Tuning a nanobody against holo-[acyl-carrier-protein] synthase

The starting design is a nanobody that sits against a largely helical patch of holo-[acyl-carrier-protein] synthase from unclassified Candidatus Omnitrophota. All structures and outcomes here come from computation, not experiment.

Target sequence (possibly one domain of the protein): MIIGTGIDIIEVSRVKKALDIWGDKFLNRVFTKRELSYANKKKFPHENLAARFACKEAVLKAFGDTRVGVNLKNIEVLNDSKGKPEVILHEEARRFANKNKLNKIIVSMSHTNNYAVSNAILWRNEY

Starting nanobody: DVQLQASGGGSVQAGGSLRLSCVASQNVESFLEIGWYRQVPGSQRERVALIYFFRPNYAGSVEGRFTISRDNAKNSIYLQMNNLKPEDSAVYYCRAEDDDTYWGQGTQVTVSS

Predicted complex (target, then binder):
């Protein structure tokens, strides 16, 4: 059954502004090394980072409890062998998911030059 | 050296409103994270509302009732607190973070039944 949904949209310019102001502090606070490595290989790294930021926020909104925290590194967005986005939860986010018997997080991401949007669906087996 | 000055606390009846202010000694946009914590005697400080990466985040207990905002020209952040409840009574602290963590002095909020 679906136990939560979240959606988030972000202006790509906000990611660019964060990089201008905080540089690596922003990147290292929000993204894992694996996420940064993936985004840096892309033609449009800012748009890619913005989509991942929006995905992390969408997952947080789907949890419905912001006390899971502001540590966005614990919501890691990677891609499988087919290029499909996949969420891996760590630390406090994983513990929250286990407490709620979460089986699957399904996400989708898209972006333009100016905006990135992501959604998340939380799914739990009925047993 | 970063200075944070919090003000706007006071006493109000349940259902009322208050607006807290925090003035920083530098541009508030320069902080990676800035916002409000509160503390009831005998408890740890708890997160109320924060702005990080230009976005507000709220504790579940205050979402929909409190609004954090920023005025970069005045080096200030605000916490608009509406529909106050007795459980909102606490000392409220302004907090900012970049490489280091900075705390303002507390301002008392008291909500009577």
């Amino acid at each position: 059954m679906i136990i939560g949904t979240g959606i988030d949209i972000i202006e790509v310019s906000r990611v660019k502004k964060a990089l201008d102001i905080w540089g690596d502090k922003f990147l290292n606070r929000v993204f894992t090394k694996r996420e940064l490595s993936y985004a840096n290989k892309k033609k449009f790294p800012h748009e890619n980072l913005a989509a991942r930021f929006a995905c992390k926020e969408a997952v947080l909104k789907a949890f419905g409890d912001t006390r899971v925290g502001v540590n966005l590194k614990n919501i890691e967005v990677l891609n499988d062998s087919k290029g499909k986005p996949e969420v891996i939860l760590h630390e406090e986010a994983r513990r929250f998911a286990n407490k709620n018997k979460l089986n699957k997080i399904i996400v989708s991401m898209s972006h333009t030059n100016n905006y990135a949007v992501s959604n998340a669906i939380l799914w739990r087996n009925e047993y | 050296d970063v200075q944070l000055q919090a003000s706007g606390g006071g006493s109000v009846q349940a259902g009322g409103s208050l607006r807290l202010s925090c003035v920083a000694s530098q541009n508030v946009e320069s902080f990676l994270e800035i916002g409000w914590y509160r503390q009831v005697p005998g408890s740890q400080r708890e997160r109320v509302a924060l702005i990080y990466f230009f976005r507000p985040n709220y504790a579940g207990s205050v979402e929909g009732r409190f609004t954090i905002s920023r005025d970069n020209a005045k080096n200030s952040i605000y916490l608009q607190m509406n529909n106050l409840k007795p459980e909102d009574s606490a000392v409220y602290y302004c907090r900012a973070e970049d490489d280091d963590t900075y705390w303002g002095q507390g301002t008392q909020v008291t909500v009577s039944s």

Residues are numbered sequentially along each chain, with no antibody numbering scheme. The binder's CDR1 and CDR2 loops gather around target Trp22 and Phe26, its Arg55 reaches target Asp8, and acidic side chains in CDR1 and CDR3 pair with target Lys25 and Arg29. Each variant alters the template, meaning the best design so far, and is compared with it.

Problem: Framing CDR2 is Tyr58, which has no steady target contact. Suppose p.Tyr58Gln were present. Would the nanobody become a poorer binder?

Solution: No, it is predicted to be about as good. The pose shifts, but Gln58 also finds no steady partner, so this side chain seems dispensable. The template stays.

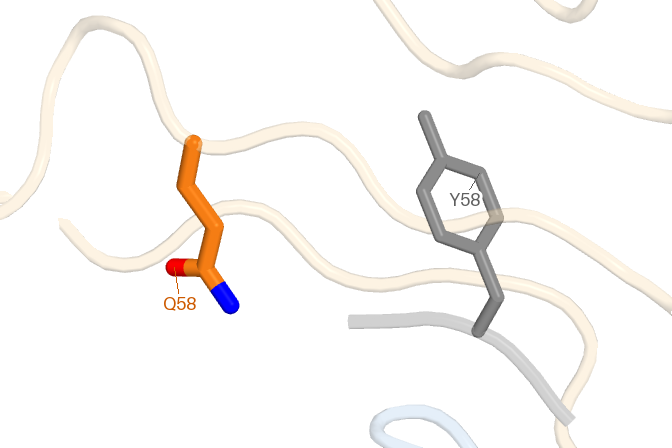
The p.Tyr58Gln site, with the old binder overlaid on the new pose and no target residue close enough to draw; close-ups show old side chains in gray, new ones in orange and target residues in blue. The close-ups each come from a single predicted structure, whose polar contacts are dashed; a bond that most other predictions lack is treated as absent in the text.

Problem: Asp99 in CDR3 packs against target Lys25 and forms a salt bridge with it. Would p.Asp99Phe disrupt binding?

Solution: No, modelled binding looks undisturbed. Phe99 still lies against the lysine, suggesting that the charge pair is optional. The change is not kept.

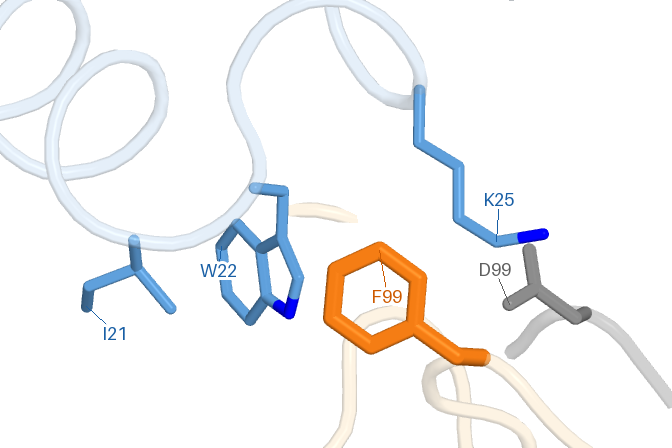
p.Asp99Phe with target Ile21, Trp22 and Lys25.

Problem: Phe54 in CDR2 rests on target Lys17, Ala18, Ile21 and Trp22. Weaker or stronger: the binder with p.Phe54Trp?

Solution: Stronger, in the prediction. Trp54 keeps target Ala18 but otherwise moves to target Arg14, Val15, Phe26 and Phe53. The larger ring probably fills this mostly nonpolar hollow better, outweighing a lost backbone hydrogen bond from binder Arg55 to target Ile9. This becomes the template.

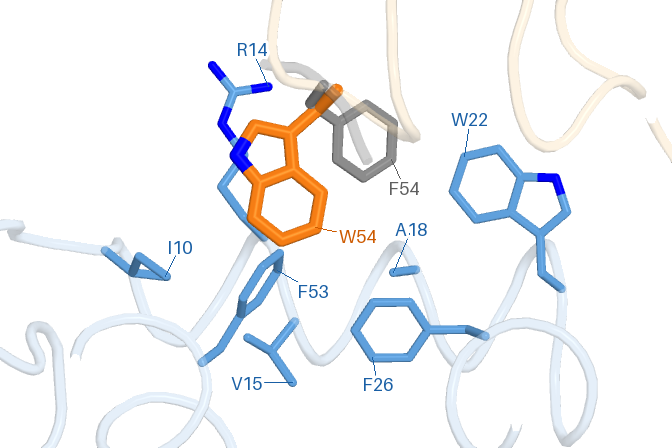
p.Phe54Trp among target Arg14, Val15, Ala18, Phe26 and Phe53.

Problem: The binder's own Phe53, in CDR2, contacts target Trp22, Phe26, Arg29 and Val30. Would p.Phe53Ala make it a poorer binder?

Solution: Yes, a poorer one by computation. Ala53 reaches only the two target aromatics, and a methyl group probably leaves much of the ring's space empty. Phe53 stays.

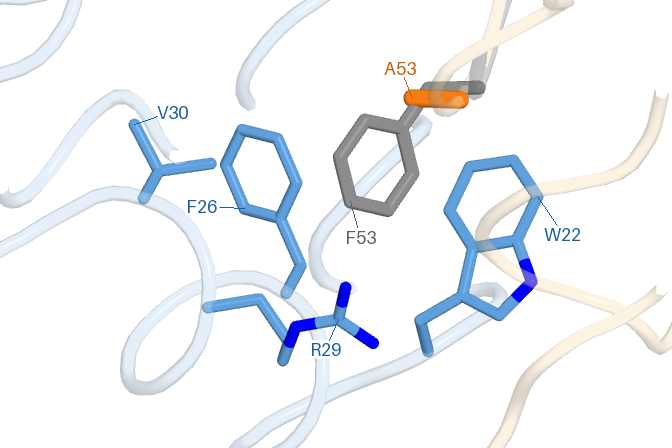
p.Phe53Ala with target Trp22, Phe26, Arg29 and Val30.

Problem: Arg55 in CDR2 pairs with target Asp8 and packs on target Phe53, close to the like charge of target Lys61. Would p.Arg55Lys disrupt binding?

Solution: No, predicted binding holds steady. Lys55 preserves the salt bridge and packing and also touches target Glu57, so either long, positive side chain seems to serve. The template keeps arginine.

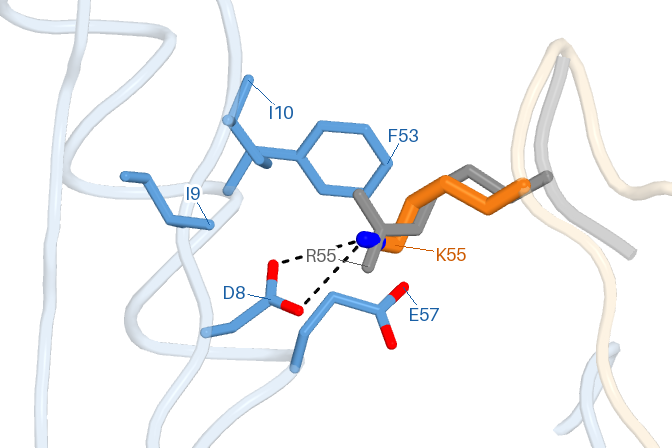
p.Arg55Lys with target Asp8, Phe53 and Glu57.

Problem: Leu32 in CDR1 leans on target Trp22 and Lys25. Does p.Leu32Phe give a weaker or stronger binder?

Solution: Neither, in the model. Phe32 adds packing on target Arg29, while binder Glu33 loses its salt bridge to that residue. The effects may cancel, and Leu32 remains.

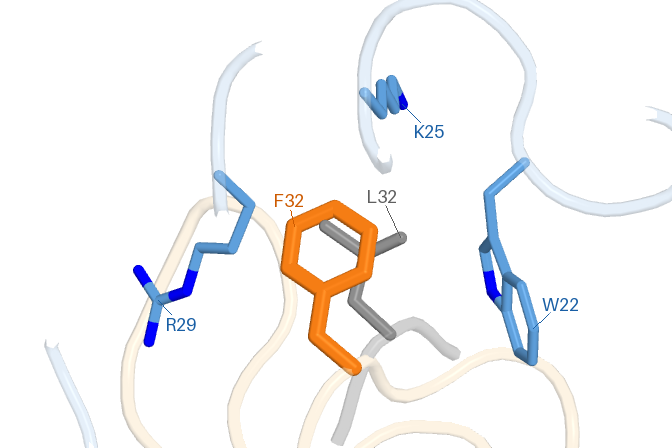
p.Leu32Phe beside target Trp22, Lys25 and Arg29.

Problem: Binder Phe53 sits by the target's Trp22 and Phe26, while Tyr58 has no steady contact. Suppose p.Phe53Val + p.Tyr58Arg were present. Would binding be poorer?

Solution: Yes, it is predicted to be far poorer, with no reliable pose. Losing the ring is the likelier cause, given the alanine result, but the changes are not separated. Both are dropped.

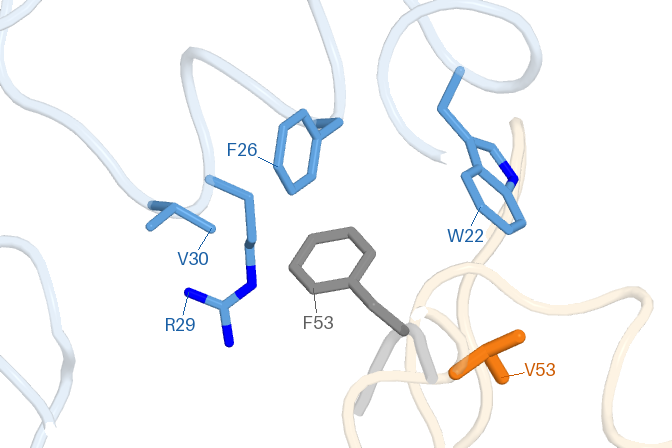
p.Phe53Val with target Trp22, Phe26, Arg29 and Val30.

Problem: At the same two positions, would p.Phe53Met + p.Tyr58Asp disrupt binding?

Solution: Yes, computed binding is weaker. The pose shifts, taking Met53 to target Arg14, Phe26 and Phe53, while Asp58 grazes target Thr66. Binder Trp54 loses much of its hollow, which may explain the decline. The template stands.

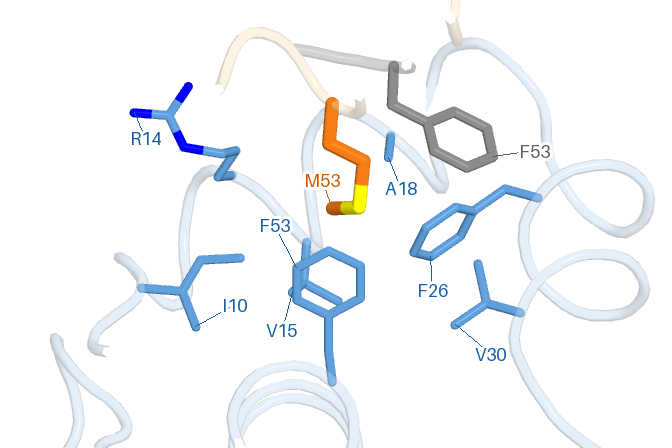
p.Phe53Met near target Arg14, Phe26 and Phe53.

Problem: Glu33 in CDR1 forms a salt bridge with target Arg29, and Asn57 in CDR2 brushes target Arg67. Weaker or stronger with p.Glu33Gln + p.Asn57Ala?

Solution: Neither, as predicted. Ala57 has no steady contact, but Gln33 hydrogen-bonds to the arginine, so a neutral polar partner appears sufficient. Neither change is adopted.

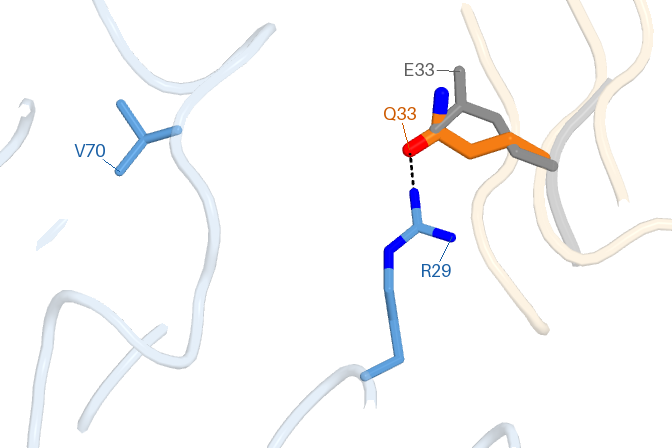
p.Glu33Gln with target Arg29 and Val70.

Problem: Binder Leu32 covers target Trp22 and Lys25, and Asn57 only skims the target. Would p.Leu32Asp + p.Asn57Asp make a poorer binder?

Solution: Yes, a much poorer one in the model, and it is discarded. Asp32 gains salt bridges to target Lys25 and Arg29 but stops packing on Trp22, and binder Asp99 loses its bridge to Lys25. Asp57 has no steady partner. The new charge pairs may be a poor substitute for nonpolar cover.

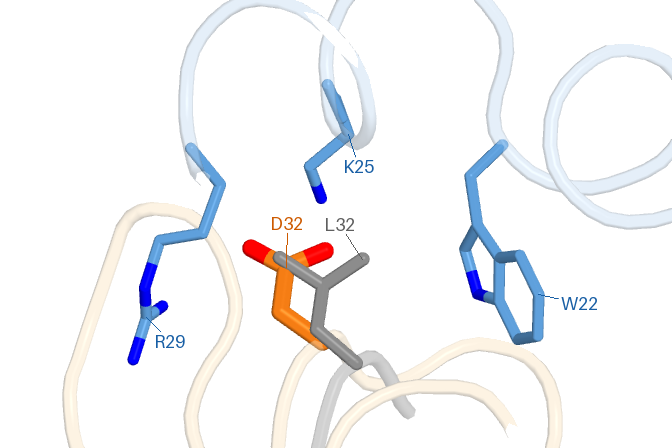
p.Leu32Asp with target Trp22, Lys25 and Arg29.

Problem: Phe31 in CDR1 grazes target Trp22, and binder Trp54 fills the hollow by target Val15 and Phe26. Would p.Phe31Leu + p.Trp54Glu disrupt binding?

Solution: Yes, severely, the prediction says. Leu31 remains marginal, while in a shifted pose Glu54 pairs with target Lys17 and makes a backbone hydrogen bond to target Arg14. Vacating the hollow probably costs more than these repay. The template is unchanged.

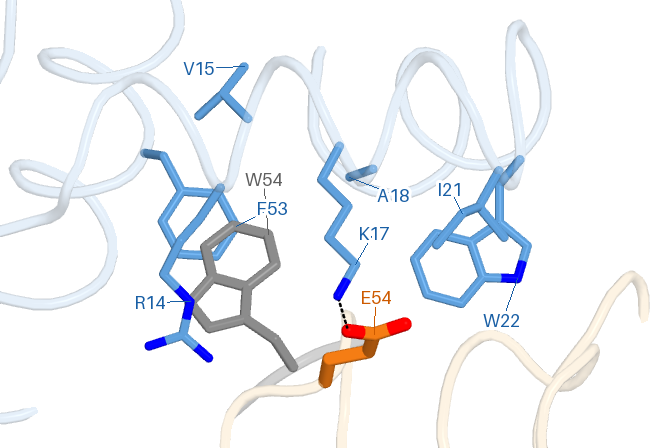
p.Trp54Glu near target Arg14, Val15, Lys17 and Ala18.

Problem: Binder Phe53 packs by target Phe26, and Arg55 pairs with target Asp8. Is the binder weaker or stronger with p.Phe53Lys + p.Arg55Tyr?

Solution: Far weaker by prediction, with no convincing placement. The pair removes both a packed ring and a charge match, and either loss could matter. It goes no further.

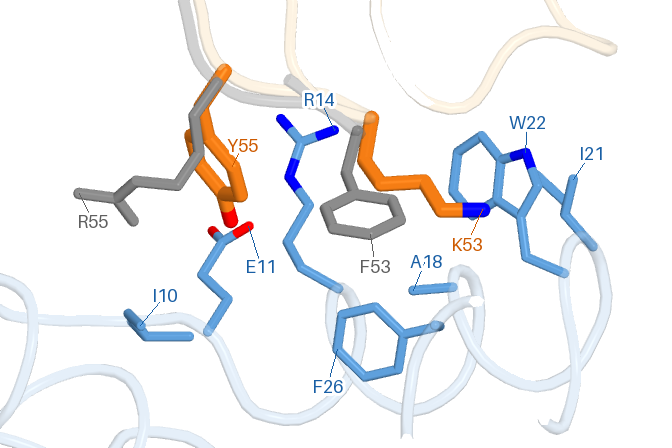
p.Phe53Lys + p.Arg55Tyr overlaid on the earlier pose, near target Arg14, Trp22 and Phe26.

Problem: Glu29 in CDR1 lightly touches target Lys17, Ile21 and Trp22, while Thr101 in CDR3 has no steady contact. Suppose p.Glu29Leu + p.Thr101Val were present. Would the binder be poorer?

Solution: No, it is predicted to be better. Leu29 packs on target Trp22 and hydrogen-bonds to it through the backbone, and binder Tyr52 gains a hydrogen bond to target Glu57. Val101 stays unengaged, so leucine against the ring is the plausible, though not isolated, cause. Both changes enter the template.

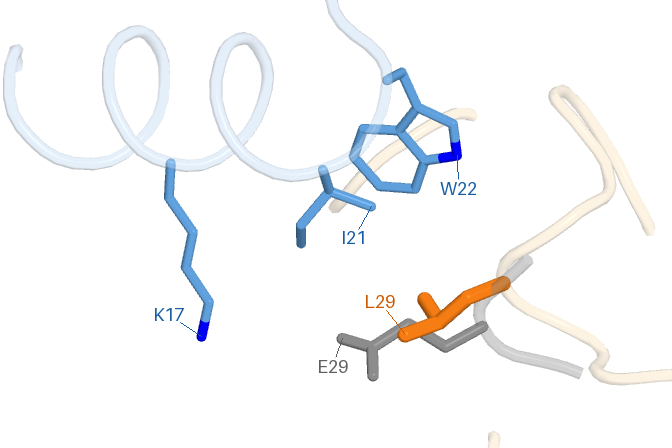
p.Glu29Leu with target Lys17, Ile21 and Trp22.

Problem: Tyr52 in CDR2 now contacts target Phe53 and Glu57, with binder Trp54 in its hollow nearby. Would p.Tyr52Asp + p.Trp54Gln disrupt binding?

Solution: Yes, computed binding falls sharply and no dependable pose emerges. Two smaller polar side chains presumably cannot replace the aromatic packing, and Asp52 might also repel target Glu57. Both rings stay.

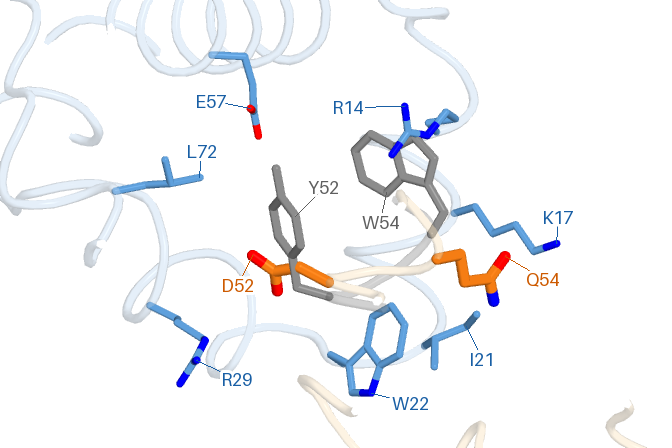
p.Tyr52Asp + p.Trp54Gln near target Arg14, Trp22 and Glu57.

Problem: Binder Phe31 still just brushes target Trp22, and Trp54 spans target Arg14 to Phe53. Weaker or stronger: the binder with p.Phe31Tyr + p.Trp54Phe?

Solution: Much weaker, in the model. Tyr31 remains peripheral, while Phe54 returns to target Lys17, Ile21 and Trp22. Together with the earlier single change, this suggests that the hollow favors tryptophan over a smaller ring. The template holds.

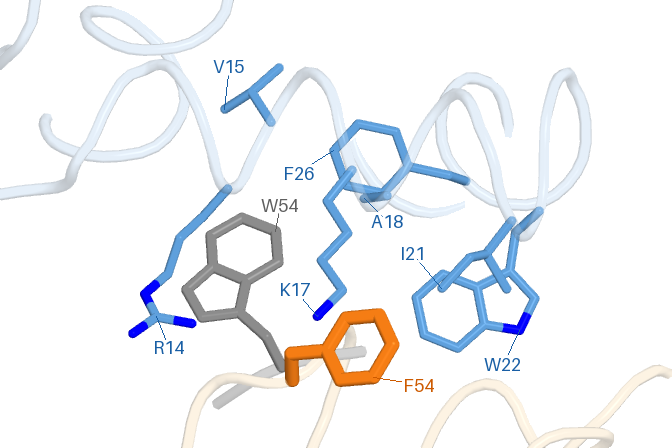
p.Trp54Phe with target Lys17, Ile21, Trp22 and Phe26.

Problem: Binder Leu32 lies on target Trp22 and Lys25, and Arg55 bridges to target Asp8. Would p.Leu32Asp + p.Arg55Met leave a poorer binder?

Solution: Yes, far poorer by computation, and without a trustworthy pose. Nonpolar cover and a positive charge disappear together, so their shares are unknown. Neither change is kept.

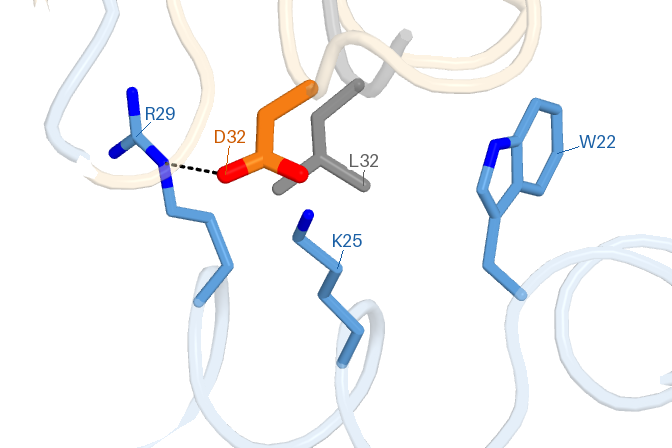
p.Leu32Asp beside target Trp22, Lys25 and Arg29.

Problem: Binder Phe53 packs against target Arg29 and its neighbors, and Glu97 in CDR3 forms a salt bridge with that arginine. Would p.Phe53Val + p.Glu97Arg disrupt binding?

Solution: Yes, predicted binding drops steeply, leaving the pose uncertain. Likely reasons are the missing ring and a positive charge placed near target Arg29. The pair is set aside.

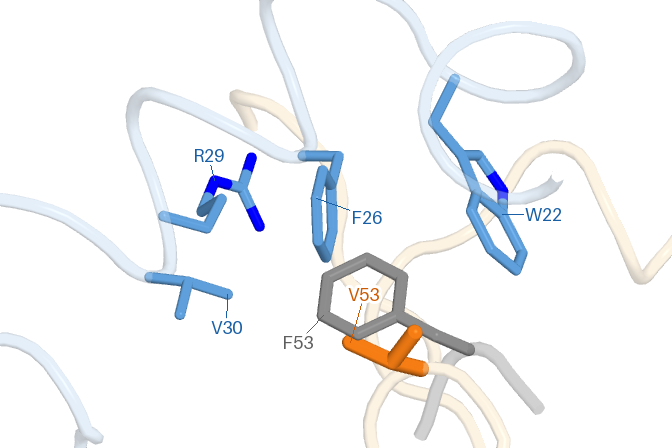
p.Phe53Val by target Trp22, Phe26, Arg29 and Val30.

Problem: Neither Ser30 in CDR1 nor Pro56 in CDR2 has a steady target contact in the template. Weaker or stronger with p.Ser30Lys + p.Pro56Thr?

Solution: Stronger, as modelled, and both are carried forward. Lys30 only grazes target Trp22 and Thr56 has no steady partner, so their own contacts do not explain the gain. Binder Arg55 adds a salt bridge to target Glu57 and binder Asn57 packs on target Val70, perhaps because removing proline lets the loop adjust.

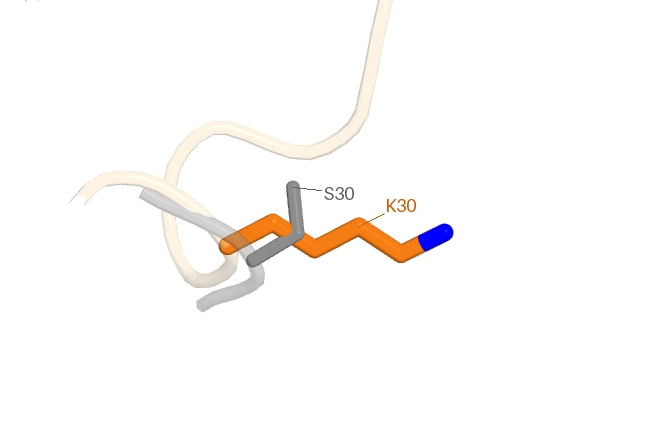
The p.Ser30Lys site, with no target residue close enough to draw.

Problem: Binder Leu32 contacts target Trp22 and Lys25, and Glu97 pairs with target Arg29. Suppose p.Leu32Val + p.Glu97Trp were present. Would binding be poorer?

Solution: Yes, poorer in the prediction. Val32 keeps both partners, while Trp97 packs on the arginine without a salt bridge. The lost charge pair or the shorter side chain at 32 could be responsible. The template stays.

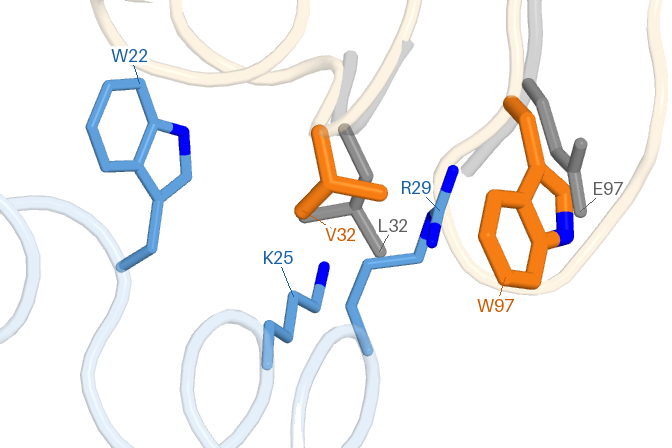
p.Leu32Val + p.Glu97Trp with target Trp22, Lys25 and Arg29.

The best design overall carries p.Glu29Leu + p.Ser30Lys + p.Phe54Trp + p.Pro56Thr + p.Thr101Val. It is predicted to bind far better than the start, with moderate confidence in the modelled interface.

Final nanobody: DVQLQASGGGSVQAGGSLRLSCVASQNVLKFLEIGWYRQVPGSQRERVALIYFWRTNYAGSVEGRFTISRDNAKNSIYLQMNNLKPEDSAVYYCRAEDDDVYWGQGTQVTVSS

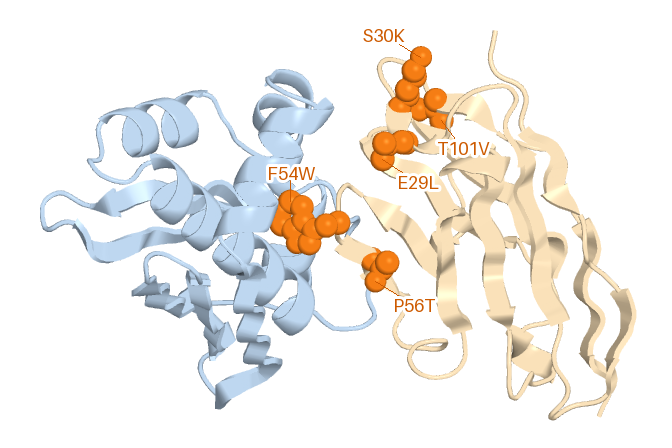
The final complex, with the target pale blue, the binder pale orange and side chains that differ from the start as orange spheres.

For this target, the predictions favor an aromatic core in CDR2: Phe53 against target Trp22, Phe26, Arg29 and Val30, and Trp54 in the hollow lined by target Arg14, Val15, Ala18, Phe26 and Phe53. Nonpolar side chains around target Trp22 support it, with leucine at binder position 29 and leucine or phenylalanine at 32.

At the edges, they favor arginine or lysine at binder position 55 for target Asp8, Tyr52 for target Glu57, and Glu97 plus glutamate or glutamine at 33 for target Arg29. Binder positions 58 and 99 look more forgiving. Though much of the evidence comes from paired changes, the predictions argue against shrinking or charging the core rings, removing the charges at 55 or 97, and trading nonpolar packing for new salt bridges.